Biochemist: The target is an archaeal tetratricopeptide repeat protein: MTGLFGKKSNKKESSVRNQMKELRKLVKDKQYDKAIKVGDGILRKTPHNHDVHFIIGGIYYMRGKLKTALIHFDEALKIGEYDPDVLLLKANAHFKLGQIKDSIASCEKLKEIDPKNKSLKELESKIQQRNKN

The starting antibody Fv, with heavy (HC) and light (LC) chains each numbered sequentially, is: VH: EVQLQESGPSLVKPSQTLSLTCSVTGDSFTSNFWSWIRKFPGNKLEYMGYINSSGSTYYHPSLKSRISITRDTSKNQHYLQLSSVTTEDTATYYCANYKLDYWGEGTLVTVSA VL: DIVLTQSPATLSVTPGDSVSLSCRASQSVKMSLHWYQQKSHESPRLLIKYAFELMSGIPSRFSGSGSGTDFTLSINSVETEDFGMYFCQQSNKLLWTFGGGTKLEIK

The predicted pose of the binder on its target:
Amino acid sequence: MTGLFGKKSNKKESSVRNQMKELRKLVKDKQYDKAIKVGDGILRKTPHNHDVHFIIGGIYYMRGKLKTALIHFDEALKIGEYDPDVLLLKANAHFKLGQIKDSIASCEKLKEIDPKNKSLKELESKIQQRNKN
Amino acid sequence: EVQLQESGPSLVKPSQTLSLTCSVTGDSFTSNFWSWIRKFPGNKLEYMGYINSSGSTYYHPSLKSRISITRDTSKNQHYLQLSSVTTEDTATYYCANYKLDYWGEGTLVTVSA
Amino acid sequence: DIVLTQSPATLSVTPGDSVSLSCRASQSVKMSLHWYQQKSHESPRLLIKYAFELMSGIPSRFSGSGSGTDFTLSINSVETEDFGMYFCQQSNKLLWTFGGGTKLEIK
């Protein structure tokens, strides 16, 4: 059975690699609808794919689909807990949704590795202003 | 593609400070975290620390009293200083990004009298 | 510190053989386990990130599996350019740590 599982695993990973190349090209070319479709296909085969969650979450974030973006950011962070790019996107997404406690929590996680991050400071300033208003 | 290159003296005397430069080039220069790693004789790899996007640092606990990682963002360079070296600091030194998917070529530094 | 224990220390094979290299973590690293190849006089090369995500340009004969504490790097039909050192590395908790390596050598 090991050989059958190994062969099946290699075929799945080879297919995913080709789809990843296509995904990155589509994102570079700003063909976001097609990119999401390809990314969803990759996730059906490999649901714990960090980079696909990061890419697809980023697309939804840019489109203002913030709740959907957060689903993907949360999956990426389950895989790589201390990804500074994903943490910042998550913090901003929560802020835009008015979910201030969740935004602060993501900021605190980022602070563990980059406490004086410029984008983090900018977001914390926005949080303070919203709380005053 | 990000490219990294270490430079500096290949021979350092005990009790002196080891100083290395990492030069970074490439159109994917978006990472603000830069790492130093060393490989001892016998193939043991040790993560030494990083400098983050704000210029703050993380250091290996056993090196904390002797290590300094700094940068010059106008030159796209970051630097390693390791003070009070001994022969046990003889290693190949690498610079890399935070996720360790881009590595320099490495430079052997020998600490010898 | 999270200790990564690689086994075997040395693996002697003939080109065409299929092999598996083990990496075990002293505590869960979830999926934040990465595999590197280092040939003589070269820098480490990232093969697989996040347990199974094959890097661009790496041959499909390489694959990764596992999560938590037990991880495997598999090479299906070893080729002559595959001989060298293989290291695992975790990024789940600072300090980042590396395994002691497995030397893949010709029999």
């Amino acid at each position: 059975m090991t050989g059958l599982f190994g062969k099946k695993s290699n075929k799945k990973e080879s297919s995913v690699r080709n789809q990843m190349k296509e995904l990155r090209k589509l994102v570079k070319d700003k063909q976001y609808d097609k990119a999401i479709k390809v990314g969803d296909g990759i996730l059906r085969k490999t649901p714990h794919n960090h980079d696909v969650h990061f890419i697809i979450g980023g697309i939804y974030y840019m489109r203002g689909k913030l709740k959907t973006a957060l689903i993907h950011f949360d999956e990426a962070l389950k895989i790589g807990e201390y990804d500074p790019d994903v943490l910042l996107l998550k913090a901003n997404a929560h802020f835009k949704l008015g979910q201030i406690k969740d935004s602060i929590a993501s900021c605190e996680k980022l602070k563990e590795i980059d406490p004086k991050n410029k984008s983090l400071k900018e977001l914390e300033s926005k949080i303070q202003q919203r709380n005053k208003n | 593609e990000v490219q990294l290159q270490e430079s500096g003296p290949s021979l350092v005397k005990p009790s002196q400070t080891l100083s290395l430069t990492c030069s970074v080039t490439g159109d994917s220069f978006t990472s603000n975290f830069w790492s130093w790693i060393r490989k001892f004789p016998g193939n043991k790899l040790e993560y030494m620390g990083y400098i983050n996007s704000s210029g703050s640092t993380y250091y290996h606990p056993s090196l904390k009293s002797r290590i300094s990682i700094t940068r010059d963002t106008s030159k796209n360079q970051h630097y390693l200083q390791l003070s009070s070296v001994t022969t046990e600091d003889t290693a190949t030194y690498y610079c890399a990004n935070y996720k360790l998917d881009y590595w320099g070529e490495g430079t052997l530094v020998t600490v010898s009298a | 510190d999270i200790v990564l224990t690689q086994s075997p220390a040395t693996l002697s094979v003939t080109p065409g053989d299929s092999v598996s290299l083990s990496c075990r973590a002293s505590q869960s690293v979830k999926m934040s386990l990465h595999w590197y190849q280092q040939k003589s006089h070269e820098s480490p090369r990232l093969l697989i990130k996040y347990a199974f995500e094959l890097m661009s340009g790496i041959p499909s004969r390489f694959s990764g599996s596992g999560s938590g504490t037990d991880f495997t790097l598999s090479i299906n039909s070893v080729e002559t350019e595959d001989f060298g050192m293989y290291f695992c590395q975790q990024s789940n908790k600072l300090l980042w740590t590396f395994g002691g390596g497995t030397k893949l050598e010709i029999k």

Structural biologist: All structures and binding outcomes here are computed predictions, not measurements.

Biochemist: How does predicted affinity change with HC F33→H + LC F52→Y?

Structural biologist: It falls sharply, and no reliable pose emerges. HC F33 originally rests against target P84, I113 and D114, and LC F52 against target H48. Polar histidine may suit that partly hydrophobic patch poorly, but this candidate cannot separate the two edits.

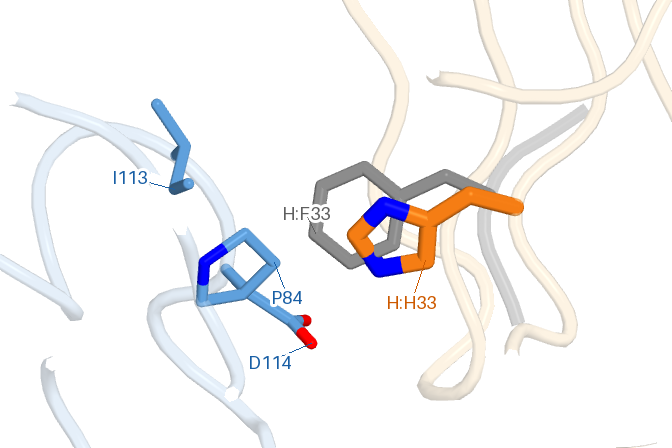
HC F33→H overlaid on the earlier pose near target P84, I113 and D114, with the old side chain gray, the new orange and target residues blue. Only one of the repeated predictions is pictured each time, with dashes for its possible hydrogen bonds; the text goes by what most predictions agree on, which may be fewer bonds.

Biochemist: Is HC N52→R + LC Y50→D likely to gain or lose affinity?

Structural biologist: It is predicted to lose a great deal. HC N52 hydrogen-bonds to target D114 and the I113 backbone, while LC Y50 lies against target H50, I79 and G80. Arginine may be too long and aspartate too small and polar, though without a credible pose both remain guesses.

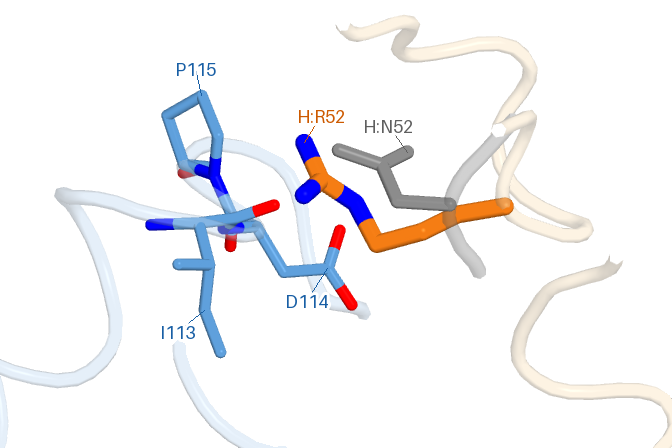
HC N52→R overlaid on the earlier pose near target I113, D114 and P115.

Biochemist: Would you expect HC F33→A to help engage the target?

Structural biologist: No, it should hinder engagement severely. Removing this one ring leaves no dependable pose, which suggests that its packing on target P84, I113 and D114 anchors the interface.

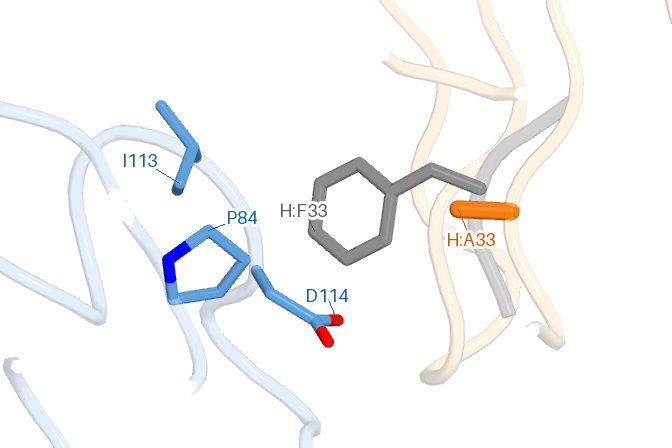
HC F33→A overlaid on the earlier pose near target P84, I113 and D114.

Biochemist: Does HC Y98→R weaken or strengthen the association?

Structural biologist: It greatly weakens the predicted association. The tyrosine, in CDR-H3, hydrogen-bonds to the target's Y82 backbone and packs against P84. Arginine yields no convincing placement, perhaps because a flexible, charged chain cannot replace a ring against proline.

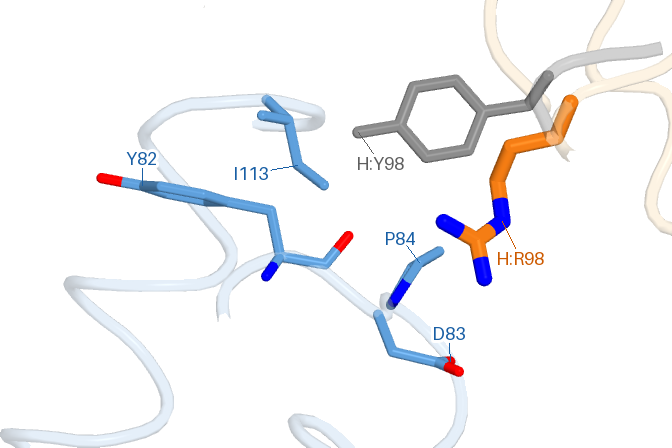
HC Y98→R overlaid on the earlier pose near target Y82, D83 and P84.

Biochemist: What happens to predicted affinity with HC S54→G?

Structural biologist: It holds about steady, so we keep the starting design. Serine hydrogen-bonds to target D114 and touches K116, whereas glycine only grazes them. HC S56 gains contact with target P115, possibly compensating.

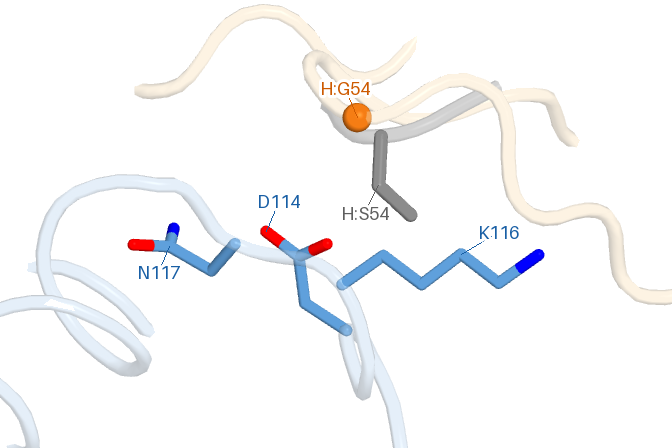
HC S54→G near target D114 and K116.

Biochemist: Is HC S54→F likely to gain or lose affinity?

Structural biologist: It is predicted to lose heavily, with no trustworthy pose. Since glycine is tolerated, the missing hydrogen bond is an unlikely cause. More probably, a bulky ring fits badly beside the target's D114–K116 loop.

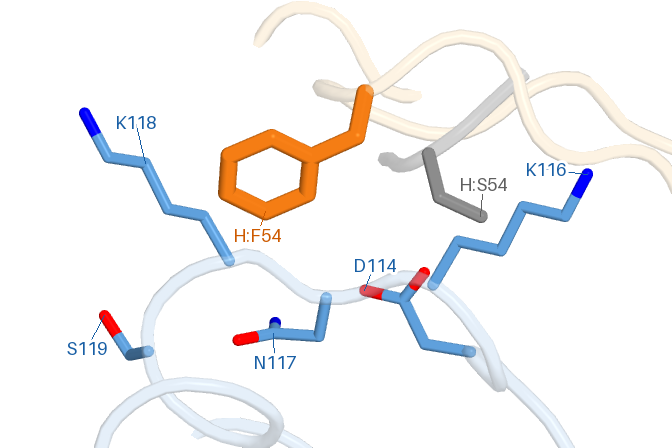
HC S54→F near target D114, K116 and N117.

Biochemist: Should HC F33→Y help engagement?

Structural biologist: No, it is expected to hinder it. Tyrosine keeps the contact with target P84 and adds hydrogen bonds to D114 and N117, but no longer packs on I113. That hydrophobic contact seems worth more than the new bonds.

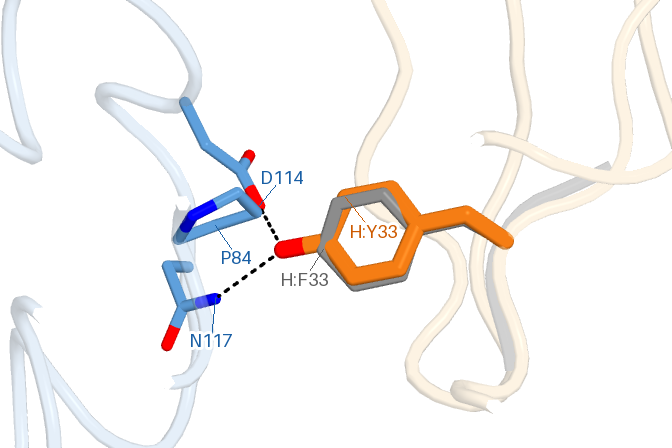
HC F33→Y near target P84, D114 and N117, with the old binder overlaid on the new pose.

Biochemist: Does LC M31→L + LC N92→S weaken or strengthen the association?

Structural biologist: It strengthens it in the prediction, making this the best design so far. Leucine sits against target I79 as methionine does, and LC position 92 only brushes target E81 and Y82 either way. These contacts do not explain the gain, and neither edit can be credited alone.

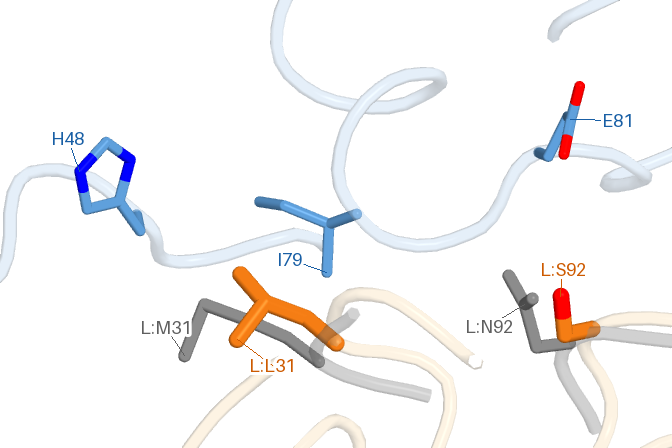
LC M31→L + LC N92→S near target H48, I79 and E81.

Biochemist: With those carried forward, how does LC L94→I change predicted affinity?

Structural biologist: It falls. Leucine hardly reaches target I113, while isoleucine packs against both I113 and Y82. The added contact leaves the loss unexplained, though branching near the backbone might strain CDR-L3.

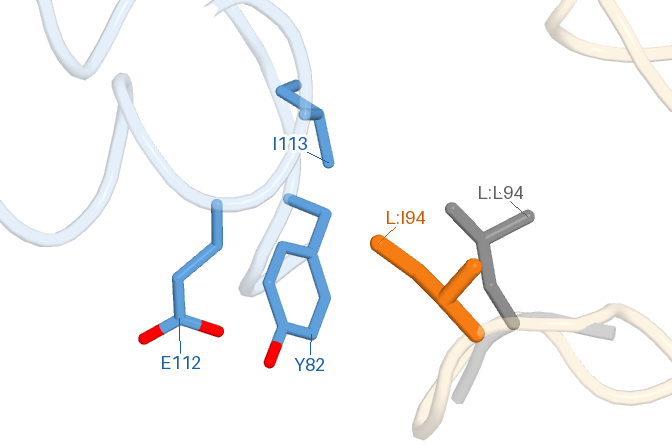
LC L94→I near target Y82, E112 and I113.

Biochemist: Is HC N52→S likely to gain or lose affinity?

Structural biologist: It is predicted to gain, and becomes the best design so far. Serine preserves the hydrogen bond to target D114, and HC S56 now meets target P115. The shorter side chain may let CDR-H2 settle closer.

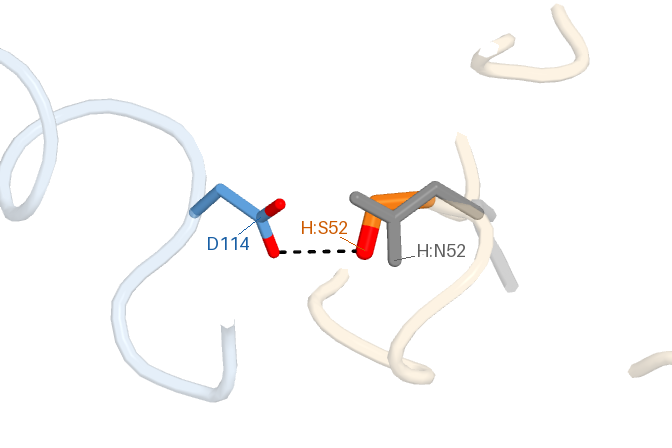
HC N52→S near target D114.

Biochemist: Building on that, would you expect HC Y98→P + HC K99→R to help?

Structural biologist: No, it should hinder engagement badly, and the pose becomes uncertain. Proline removes the tyrosine's contacts with target Y82 and P84 and may distort the loop. HC K99 forms a salt bridge with target D83, which arginine could in principle keep, but its own effect is unknown.

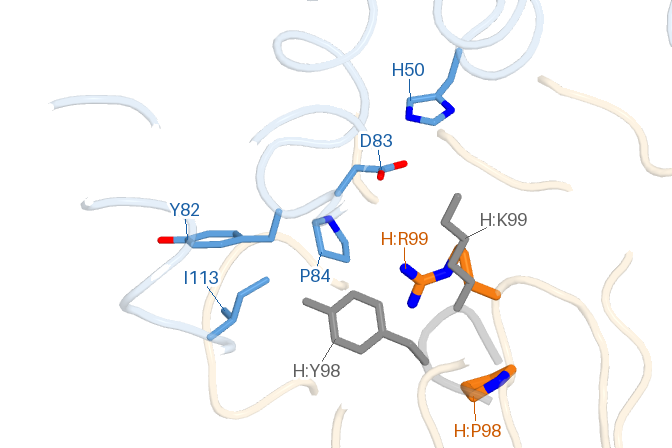
HC Y98→P + HC K99→R overlaid on the earlier pose near target Y82, D83 and P84.

Biochemist: Does LC S32→Q + LC Y50→H weaken or strengthen the association?

Structural biologist: It weakens the modelled association. Glutamine loses serine's hydrogen bond to the target's I79 backbone. Histidine still touches target I79 but gives up tyrosine's packing on target H50 and G80, and LC E53 also stops packing on target H50. Either edit could be loosening this patch.

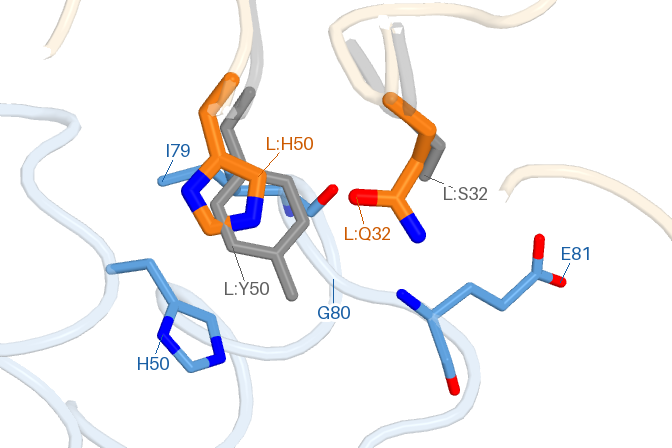
LC S32→Q + LC Y50→H near target H50, I79 and G80.

Biochemist: What does HC Y50→E + HC Y98→E do to predicted affinity?

Structural biologist: It drops steeply, with no reliable pose. These tyrosines hydrogen-bond to the target backbone at I113 and Y82, respectively. Glutamates remove both rings and bring negative charge toward a surface already carrying D83 and D114, so repulsion may contribute.

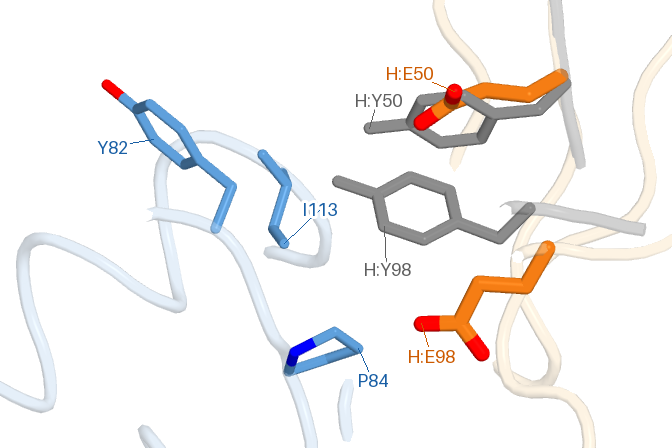
HC Y50→E + HC Y98→E overlaid on the earlier pose near target Y82, P84 and I113.

Biochemist: Is LC F52→Y + LC L54→E likely to gain or lose affinity?

Structural biologist: It is predicted to gain, so both edits stay. Tyrosine keeps the packing on target H48 and adds a hydrogen bond to its backbone. Where leucine scarcely meets target R17, glutamate forms a salt bridge, despite target E13 nearby. LC K49 also no longer sits close to the like-charged target R24. Either edit may be responsible, but tyrosine's acceptability here suggests that HC F33→H drives the first candidate's loss.

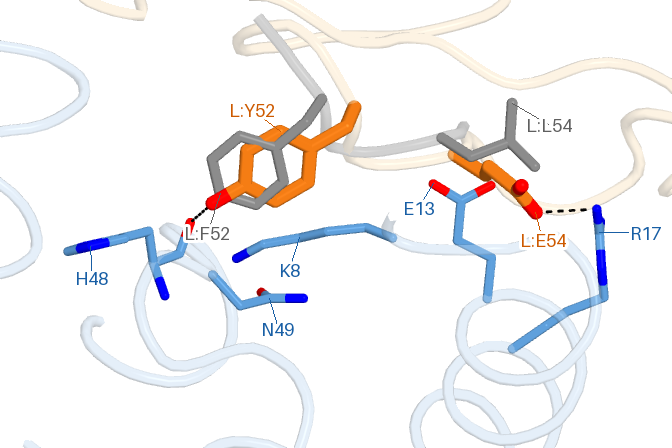
LC F52→Y + LC L54→E near target E13, R17 and H48.

Biochemist: Which design is best overall?

Structural biologist: That last candidate, carrying HC N52→S + LC M31→L + LC F52→Y + LC L54→E + LC N92→S. It has a confidently modelled interface and far better predicted binding than the start: VH: EVQLQESGPSLVKPSQTLSLTCSVTGDSFTSNFWSWIRKFPGNKLEYMGYISSSGSTYYHPSLKSRISITRDTSKNQHYLQLSSVTTEDTATYYCANYKLDYWGEGTLVTVSA VL: DIVLTQSPATLSVTPGDSVSLSCRASQSVKLSLHWYQQKSHESPRLLIKYAYEEMSGIPSRFSGSGSGTDFTLSINSVETEDFGMYFCQQSSKLLWTFGGGTKLEIK

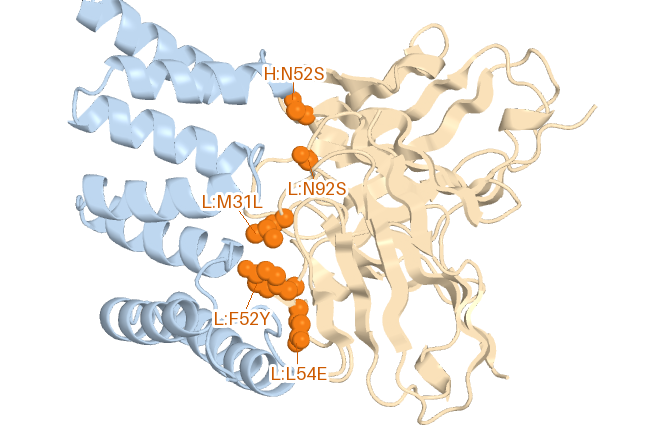
The final complex, with the target pale blue, the binder pale orange and side chains that differ from the start as orange spheres.

Biochemist: What does this target want from a binder?

Structural biologist: The predictions favor aromatic anchors around target P84 and I113: phenylalanine at HC 33 and tyrosine at HC 98, supported by HC Y50 and by HC K99 pairing with target D83. Along the target's D114–K116 loop, they favor small residues, with serines at HC 52, 54 and 56.

Around target I79, the favored design has leucine at LC 31, serine at LC 32 and tyrosine at LC 50. LC Y52 meets target H48, while LC K49 and LC E54 complement target D51 and R17. Support for the light-chain choices comes mainly from paired edits and modelled contacts, so it is less certain.

The predictions argue against shrinking HC F33 or making it more polar, replacing HC Y98, adding bulk at HC 54 and putting isoleucine at LC 94. Extra contacts alone do not guarantee better predicted binding.